# An antibody Fv at the conserved serine of acyl carrier protein

A conserved serine, which in bacterial acyl carrier protein bears the phosphopantetheine arm, lay at the centre of the site studied here. Mutants of an antibody Fv directed at this site were each compared with the best design so far, the incumbent. Every structure and binding outcome described here was predicted by computation rather than measured.

Target: MDRSQIYAKVAAIIANILKINEDTVTLDSSLESLGADSLNRVEFVIELEDAFGIEINDEDAEKLATVGQIVDYIERLVSAKQS

Starting Fv: VH: QVQLQQSGPRLVRPSQTLSLTCAISGDSITSSDVYWSWIRQSPSRGLEWLGRTSVNRYGSDDYAVSVKSRITVNPDTSRNQFTLQLNSVTPEDTALYYCARVFDFFLTAFSYIDYWGQGTLVTVSS VL: QSALTQPASVSGSPGQSITISCTGTSSDIRLLYLLSWYQQHPDKAPKVLLYEATKRPSGVSSRFSGSKSGNTASLTISGLQAEDQADYHCSSLDREEGQVFGGGTKLTVL

Here is the predicted structure of the unmutated complex.
Amino acid sequence: MDRSQIYAKVAAIIANILKINEDTVTLDSSLESLGADSLNRVEFVIELEDAFGIEINDEDAEKLATVGQIVDYIERLVSAKQS
Amino acid sequence: QVQLQQSGPRLVRPSQTLSLTCAISGDSITSSDVYWSWIRQSPSRGLEWLGRTSVNRYGSDDYAVSVKSRITVNPDTSRNQFTLQLNSVTPEDTALYYCARVFDFFLTAFSYIDYWGQGTLVTVSS
Amino acid sequence: QSALTQPASVSGSPGQSITISCTGTSSDIRLLYLLSWYQQHPDKAPKVLLYEATKRPSGVSSRFSGSKSGNTASLTISGLQAEDQADYHCSSLDREEGQVFGGGTKLTVL
Repeated sequence: MDRSQIYAKVAAIIANILKINEDTVTLDSSLESLGADSLNRVEFVIELEDAFGIEINDEDAEKLATVGQIVDYIERLVSAKQS
Repeated sequence: QVQLQQSGPRLVRPSQTLSLTCAISGDSITSSDVYWSWIRQSPSRGLEWLGRTSVNRYGSDDYAVSVKSRITVNPDTSRNQFTLQLNSVTPEDTALYYCARVFDFFLTAFSYIDYWGQGTLVTVSS
Repeated sequence: QSALTQPASVSGSPGQSITISCTGTSSDIRLLYLLSWYQQHPDKAPKVLLYEATKRPSGVSSRFSGSKSGNTASLTISGLQAEDQADYHCSSLDREEGQVFGGGTKLTVL
């Protein structure tokens, strides 16, 4: 799965949870500035794990503030599964 | 010291609008990472969240399903306070009403009520 | 529609340790990530004891501790004192309902 496919899935999940237009989501977007709250954070982690078949631990989750950081993180985890 | 001071009527007639005010001292209604909420308590229903607002979070107003057709929570930045308006009240709206500050920090995914008002017992009766 | 279930009452003697449970009634086991505990003395507003199920805000006695396992969070009070006699409430965020509270537990110190 390439980076653009990862981005598209992530943007769709964010837009659905926050009830916003997918076009407003960019790599530089902060989930906090898009209006995400603590429950949205939990929802995002659940949806990301399901969509990509990965496990996101609490320590790593705390470091993921922007869409770009989330995409980079997922790309690393998906690549690691191929080992 | 953050303090939440409530005011409003103790008796409201059925079908009227219940209006309560929560004045904030020691903090600003525009503070980041908080929501301003109303919660009520009755012997039969326990603690029941009603709704919230925030000045700094886009799309931040949210209301309990049970009251969403009748409720508004409004910030007033000029007076550093927020209000509850609950329309078309019935005797089942009789409860002890609290305003509250909810600390909600997205990055570490935690949320809790860190300050409560003193409570206002509102009776809905003829 | 409460997603959280608590026992109606518990009791203990001074010096004892007691535990109050809070169990999610929905299939969403992630409710416990945002769970908080509140103590409420008669005629007083509640005040927070724990957040994120296990973490203690500054100023809360270390006699109060929390744990979670499966869909149940637990509040433990060690070294029970007369002043611990109060109502205890758990709360979390529900996907459908917003903020939810358990029914509350009355603790009696004998």

Numbering is sequential along each chain. Binder residues are marked VH or VL, and unmarked residues belong to the target.

In the starting model the serine, Ser38, was hydrogen bonded by VH Asp104 and the backbone of CDR-H3. Its neighbour Asp37 met VH Tyr35 and VH Arg52, while VL covered the helical patch of Leu39, Val42 and Ile46.

## CDR-H3 and the surroundings of Ser38

The first mutant, VH F105P with VH F106N in CDR-H3, scored below the starting design. The backbone of VH Phe105 had bonded to Ser38, and VH Phe106 had lain against Leu31, Glu32, Ala36, Asp37 and Arg41. The mutant could not be placed reliably. Proline may have constrained the loop, or asparagine may have suited the partly nonpolar surface poorly.

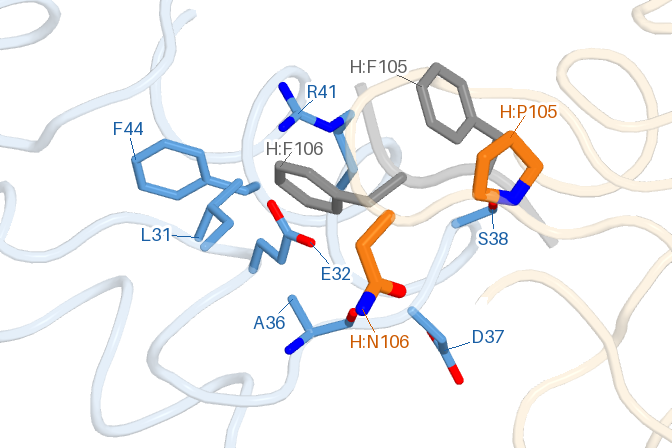
VH F105P and VH F106N near Leu31, Ser38 and Arg41, with old side chains gray, new ones orange and target residues blue. In every panel, a dashed line is a polar contact in that particular model; the description keeps to bonds found in a majority of the models.

With VH F105N, VH F106T and VH L107F, predicted affinity increased, and this mutant became the incumbent. VH Asn105 only grazed Ser38. VH Thr106 kept the ring's partners except Arg41 and added a hydrogen bond to the Ala36 backbone. Where leucine had made glancing contacts, VH Phe107 rested on Glu62 and Ala65 and bonded to Arg41 through its backbone. The loop tip seemed better seated, though no single edit could be credited.

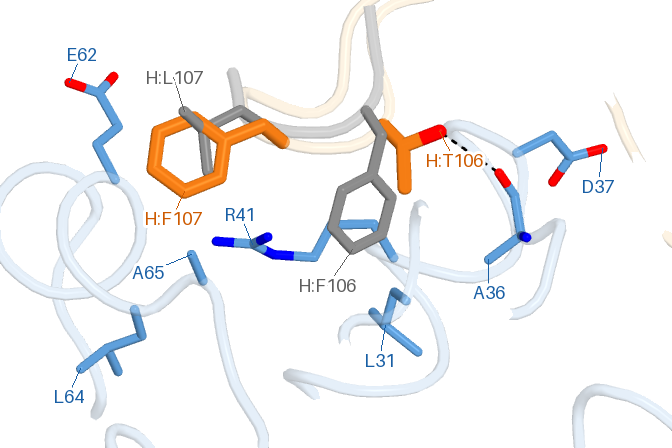
VH F106T and VH L107F among Ala36, Arg41, Glu62 and Ala65.

VH R57L in CDR-H2 with VH S111Q in CDR-H3 was computed to be highly unfavorable. VH Arg57 had only brushed Ala36 and Asp37, and VH Ser111 had only brushed Ser38, yet no dependable pose remained. Such light contacts did not explain the loss.

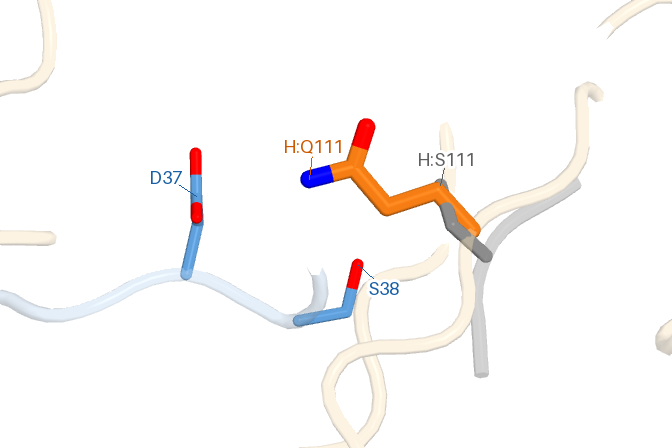
VH S111Q beside Asp37 and Ser38, with the mutant laid onto the incumbent's pose.

VH S111F, paired with VL D94G in CDR-L3, scored far below the incumbent. The original residues had scarcely reached Ser38 and Leu39, respectively, and the mutant's placement was uncertain. Either edit might have disturbed the shape of its loop.

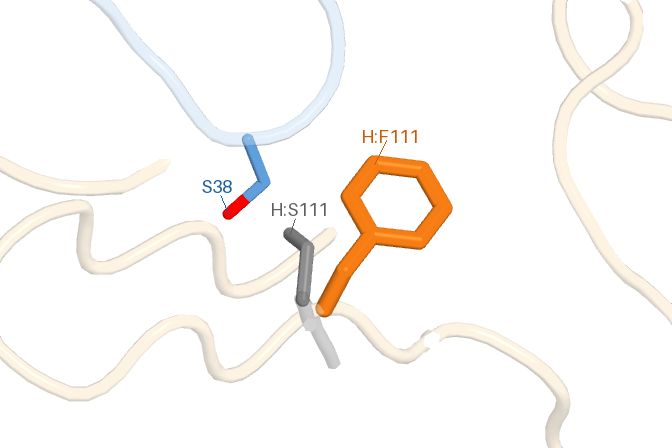
VH S111F next to Ser38.

## The CDR-H3 tip and CDR-L1

VH T106F with VL R30K in CDR-L1 was predicted to be harmless but no improvement, so the incumbent stayed. The restored ring exchanged Glu32 and the Ala36 hydrogen bond for contact with Arg41, and VH Phe107 left Glu62. VL Lys30 kept the arginine's contact with Ile46 and added a salt bridge to Glu43. Asp37 gained a hydrogen bond from VH Tyr35 but lay near the like charge of VH Asp104. Gains and losses apparently cancelled.

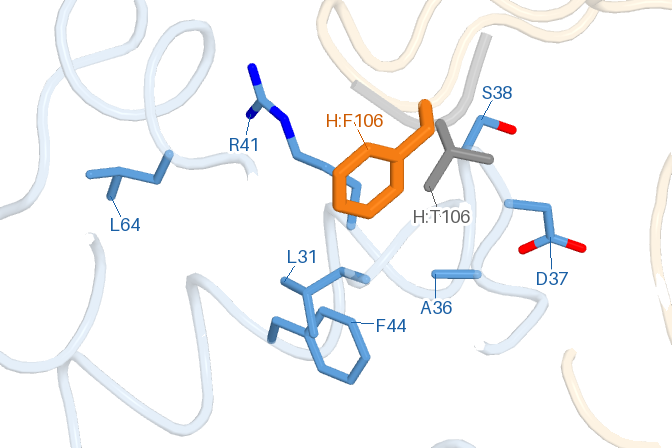
VH T106F among Leu31, Ala36, Asp37 and Arg41.

The mutant carrying VH F107L and, in CDR-L1, VL Y33Q was expected to be a much stronger binder and became the incumbent. VH Leu107 retained the phenylalanine's contacts with Arg41, Glu62 and Ala65. VL Gln33 stayed on Val42 but gave up the tyrosine's contact with Ile46. Elsewhere VH Arg57 reached Gly35, and VH Asp104 settled against Asp37 despite their shared charge. Shedding aromatic bulk may have eased the fit, but the contacts did not account for so large a gain.

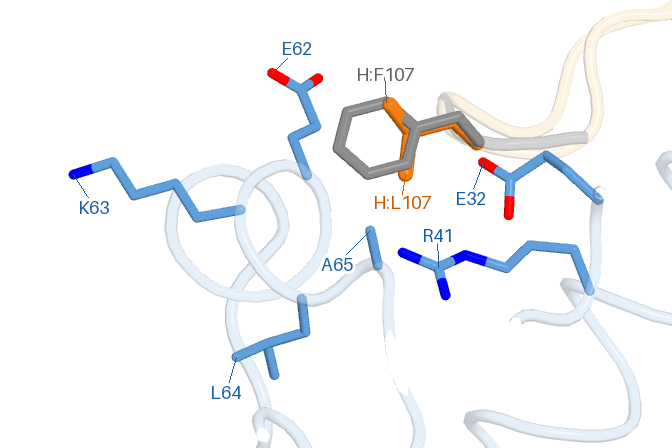
VH F107L near Arg41, Glu62 and Ala65.

VH T106V and VH F110T, both in CDR-H3, were together predicted to be helpful and were carried forward. Valine has threonine's shape, with a methyl in place of the hydroxyl. VH Val106 kept Leu31, Ala36 and Asp37, lost Glu32 and the Ala36 hydrogen bond, and bonded to Arg41 through its backbone. VH Phe110 had by then been only skimming Ser38, whereas VH Thr110 made a backbone hydrogen bond to it. Both new bonds used the binder's main chain, suggesting that the side chains acted by positioning the loop.

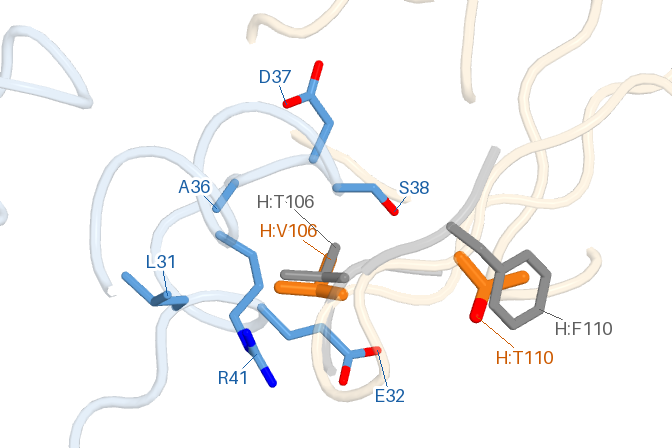
VH T106V and VH F110T with Leu31, Ala36, Ser38 and Arg41.

## The flank from Arg41 to Glu62

With VH V106F, VH T108Y and VH A109F in CDR-H3, predicted affinity decreased sharply. VH Phe106 traded Asp37 for Glu32, and VH Tyr108 lay on Glu62 as threonine had. VH Phe109 spread beyond the alanine's partner, Arg41, to Val42, Val45, Ala61 and Glu62. Meanwhile VH Leu107 lost Glu62, and the charge of VH Asp104 approached Asp37. The added rings may have crowded the loop even as they touched more of the target.

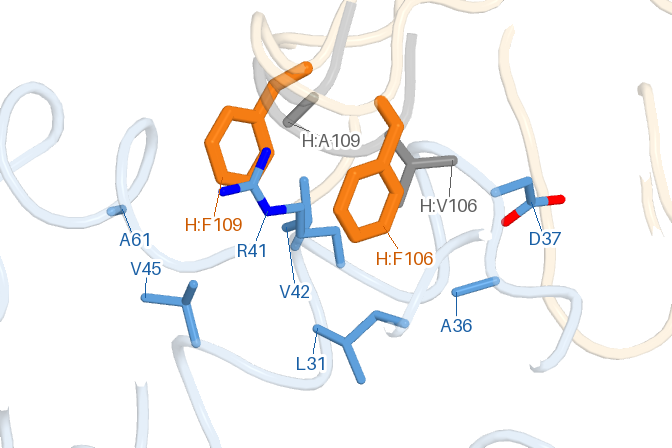
VH V106F and VH A109F with Leu31, Arg41, Val42 and Val45.

The combination of VH V106F, VH T108R and VL R30G scored far below the incumbent. VH Arg108 formed salt bridges with Asp58 and Glu62, but VH Phe106 lacked the backbone bond to Arg41. VL Gly30 gave up most of the arginine's reach across Leu39, Val42, Glu43 and Ile46. The Fv shifted, and although VH Arg57 paired with Glu32, Asp37 lost both VH Tyr35 and VH Arg52. The new ion pairs apparently did not repay those losses.

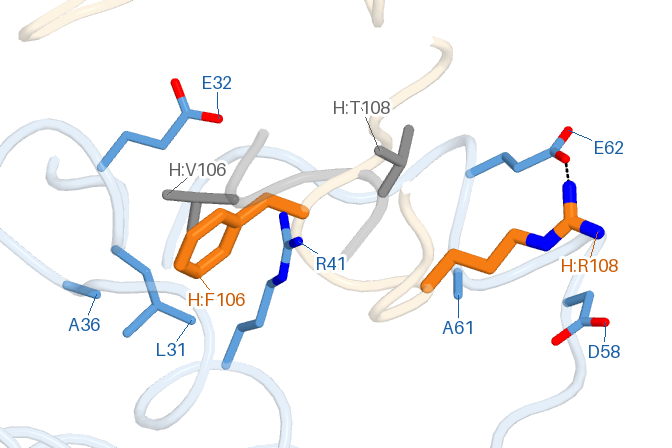
VH V106F and VH T108R with Leu31, Arg41, Asp58 and Glu62.

VH L107F, VH T110Y and VH S111D were jointly predicted to be very harmful. The backbone bonds to Arg41 and Ser38 survived, VH Phe107 kept Ala65 but lost Glu62, and VH Asp111 touched Ser38 as lightly as serine had. These small changes left the outcome largely unexplained, though extra bulk or another carboxylate near an acidic target could have contributed.

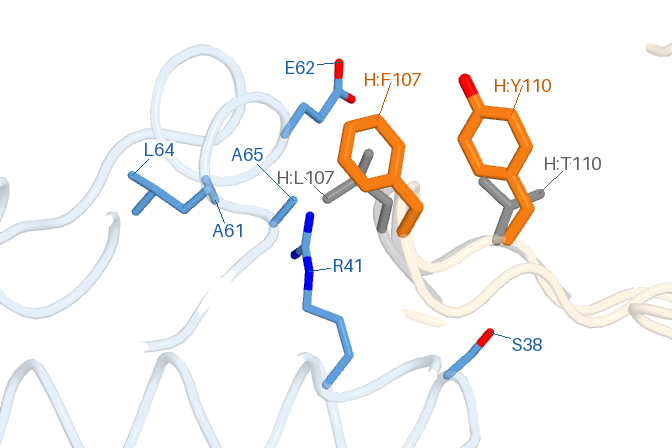
VH L107F and VH T110Y with Ser38, Arg41, Glu62 and Ala65.

A mutant with VH L107E and, in CDR-L3, VL R95L was expected to be a weaker binder. VH Glu107 kept the backbone bond to Arg41 but left Glu62 and Ala65, placing its charge near Glu32. VL Arg95, paired with Glu47 at the start and Glu43 in the incumbent, gave way to a leucine resting on Leu39 and Glu43. VH Val106 also lost its bond to Arg41. Both edits made the Fv more negative, which probably suited this acidic surface poorly.

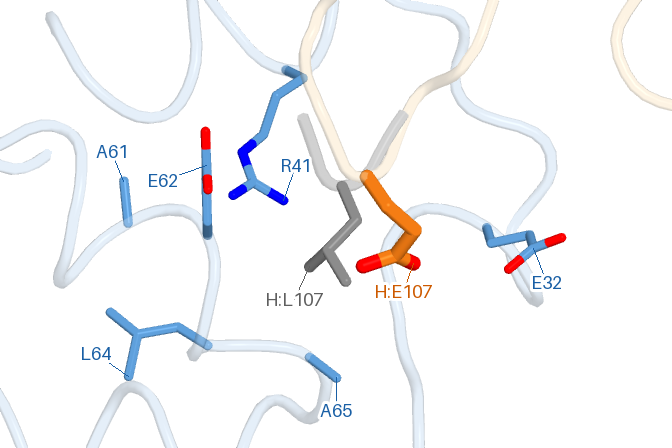
VH L107E among Glu32, Arg41, Glu62 and Ala65.

## The acidic residues Glu32, Asp37 and Glu43

VH D33H in CDR-H1, VH R52Y in CDR-H2 and VL D94I were computed to be strongly unfavorable as a set. VH His33 removed a like-charge pairing with Glu32 but hardly touched that residue, and VL Ile94, like the aspartate, only grazed Leu39. VH Tyr52 could not reproduce the arginine's salt bridge to Asp37, the clearest loss and a plausible cause.

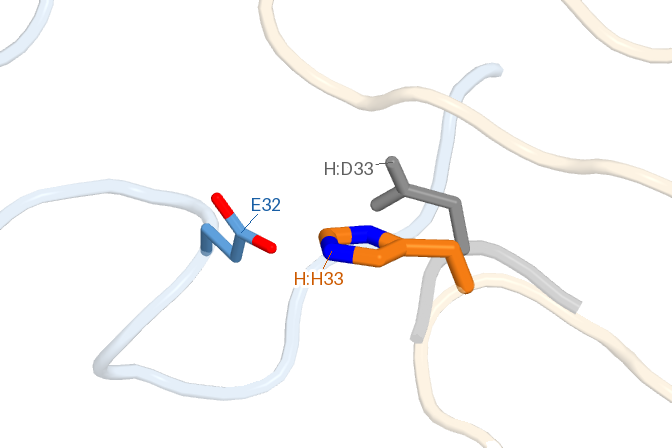
VH D33H opposite Glu32.

VL Q33M, together with VL L93H and VL R95L in CDR-L3, scored below the incumbent. VL Met33 loosened the contact with Val42, VL His93 stayed on Leu39, and VL Leu95 again replaced the Glu43 salt bridge with simple packing. Across the interface, VH Leu107 moved from Glu62 and Ala65 to Glu32. The repeated result hinted that VL Arg95 was useful, although it was never edited alone.

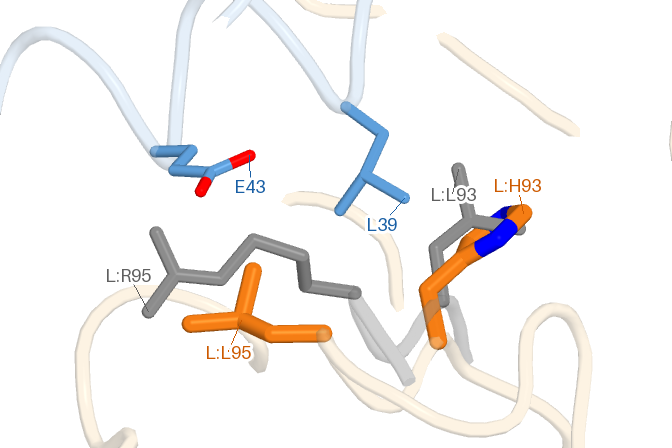
VL L93H and VL R95L beside Leu39 and Glu43, with the incumbent laid onto the mutant's pose.

When CDR-H1 received VH D33I and VH Y35K, predicted affinity decreased greatly. VH Asp33 had sat near Glu32 and VH Tyr35 against Asp37, and no trustworthy pose emerged without them. Charge alone should have favored both edits, so the tyrosine's packing or the loop's shape probably mattered more.

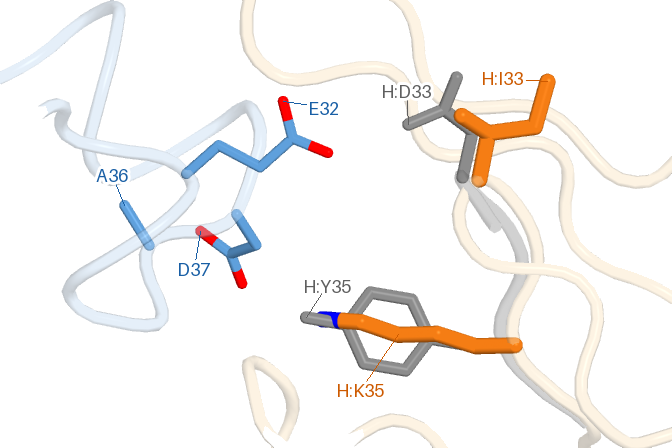
VH D33I and VH Y35K near Glu32, Ala36 and Asp37, with the mutant laid onto the incumbent's pose.

## Ser38 and its helix

VH D33S with VH D104S was predicted to be severely harmful. VH Asp33 had merely faced Glu32, whereas VH Asp104 in CDR-H3 had hydrogen bonded to both the side chain and backbone of Ser38. The mutant found no convincing placement. A carboxylate can accept bonds from a hydroxyl and an amide at once, which the shorter serine presumably could not match. However, every mutant altering VH Asp33 also fared badly, so the cause remained open.

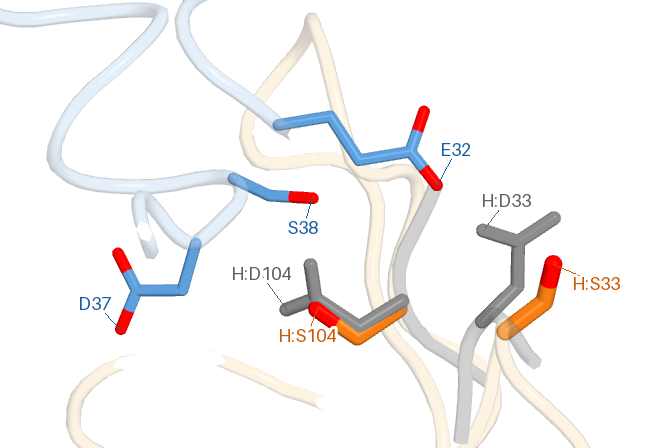
VH D33S and VH D104S near Glu32, Asp37 and Ser38, superposed on the incumbent's pose.

VH Y58G in CDR-H2 with VL R30G scored about level with the incumbent, which was retained. VH Tyr58 had made no consistent contact, and glycine there only skirted Glu32, Ser33 and Gly35. VL Gly30 lost the arginine's Glu43 salt bridge and nearly all its packing along the helix, while VL Ile29 came against Glu43. The arginine thus seemed dispensable, suggesting that the earlier mutant containing VL R30G had suffered mainly from its VH edits.

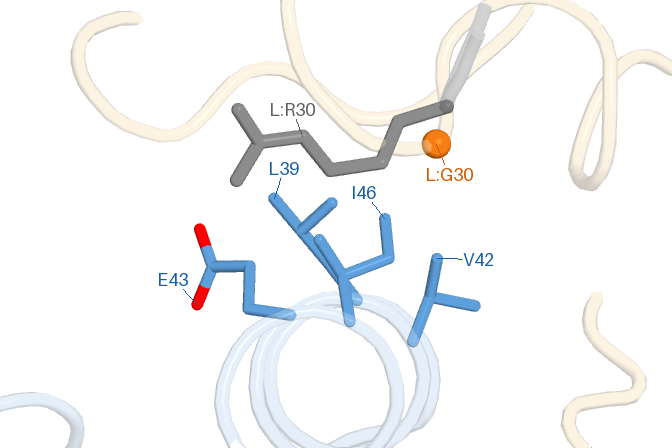
VL R30G facing Leu39, Val42, Glu43 and Ile46.

The mutant bearing VH D104Y and VH S111G was expected to be a far weaker binder. It lacked the carboxylate that had held Ser38 and the serine that had brushed it, and its pose was unresolved. Loss of the aspartate's hydrogen bonds was a likely reason, though glycine may also have loosened the loop.

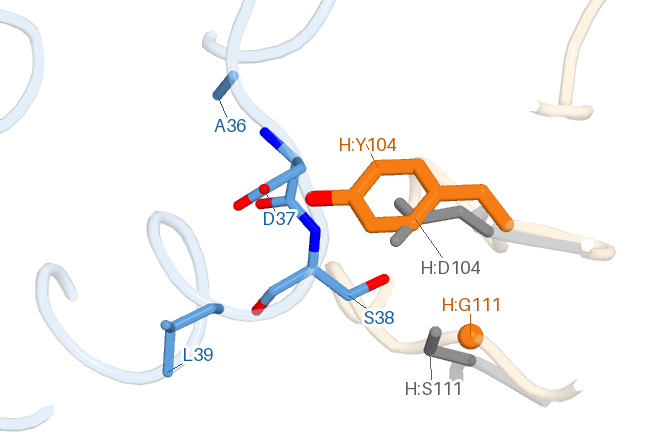
VH D104Y and VH S111G near Asp37, Ser38 and Leu39, superposed on the incumbent's pose.

## The interface as a whole

The best design overall carried VH F105N, VH F106V, VH F110T and VL Y33Q, with VH Leu107 restored. It scored far above the starting Fv, and its interface was predicted with confidence.

Final Fv: VH: QVQLQQSGPRLVRPSQTLSLTCAISGDSITSSDVYWSWIRQSPSRGLEWLGRTSVNRYGSDDYAVSVKSRITVNPDTSRNQFTLQLNSVTPEDTALYYCARVFDNVLTATSYIDYWGQGTLVTVSS VL: QSALTQPASVSGSPGQSITISCTGTSSDIRLLQLLSWYQQHPDKAPKVLLYEATKRPSGVSSRFSGSKSGNTASLTISGLQAEDQADYHCSSLDREEGQVFGGGTKLTVL

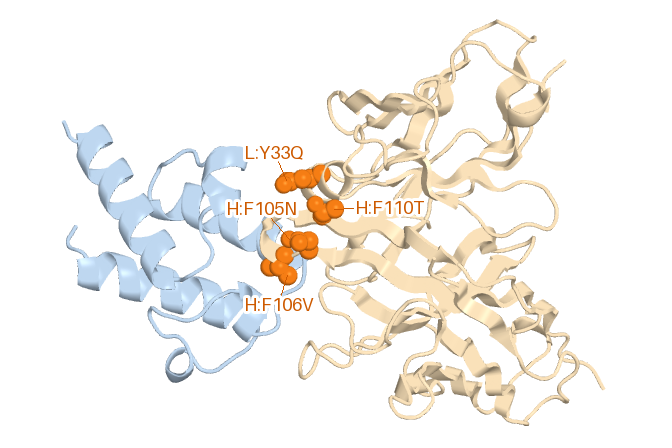
The final complex, with the target pale blue, the binder pale orange and side chains that differ from the start as orange spheres.

The predictions favored a binder centred on Ser38 and Asp37. The serine was held by a carboxylate at VH 104 and the backbones of VH Asn105 and VH Thr110, and the aspartate by a cation at VH 52 and an aromatic ring at VH 35. At the CDR-H3 tip they favored aliphatic side chains, valine at VH 106 and leucine at VH 107, whose backbones bonded to Arg41, followed by small residues at VH 108 to 110. Along the helix, the preferred design set VL Leu34, VL Leu93 and VL Gln33 against Leu39 and Val42, and paired VL Arg95 with Glu43. VL 30 and VH 58 appeared tolerant.

Because edits always came in groups, the cautions applied to combinations. The predictions disfavored loading CDR-H3 with several more aromatic rings, adding acidic side chains to it, or giving up the partners of Asp37 and Ser38. They also favored leaving VH Asp33, VH Ser111 and VL Asp94 alone: their contacts looked slight or even adverse, yet every mutant that replaced one scored far below its incumbent.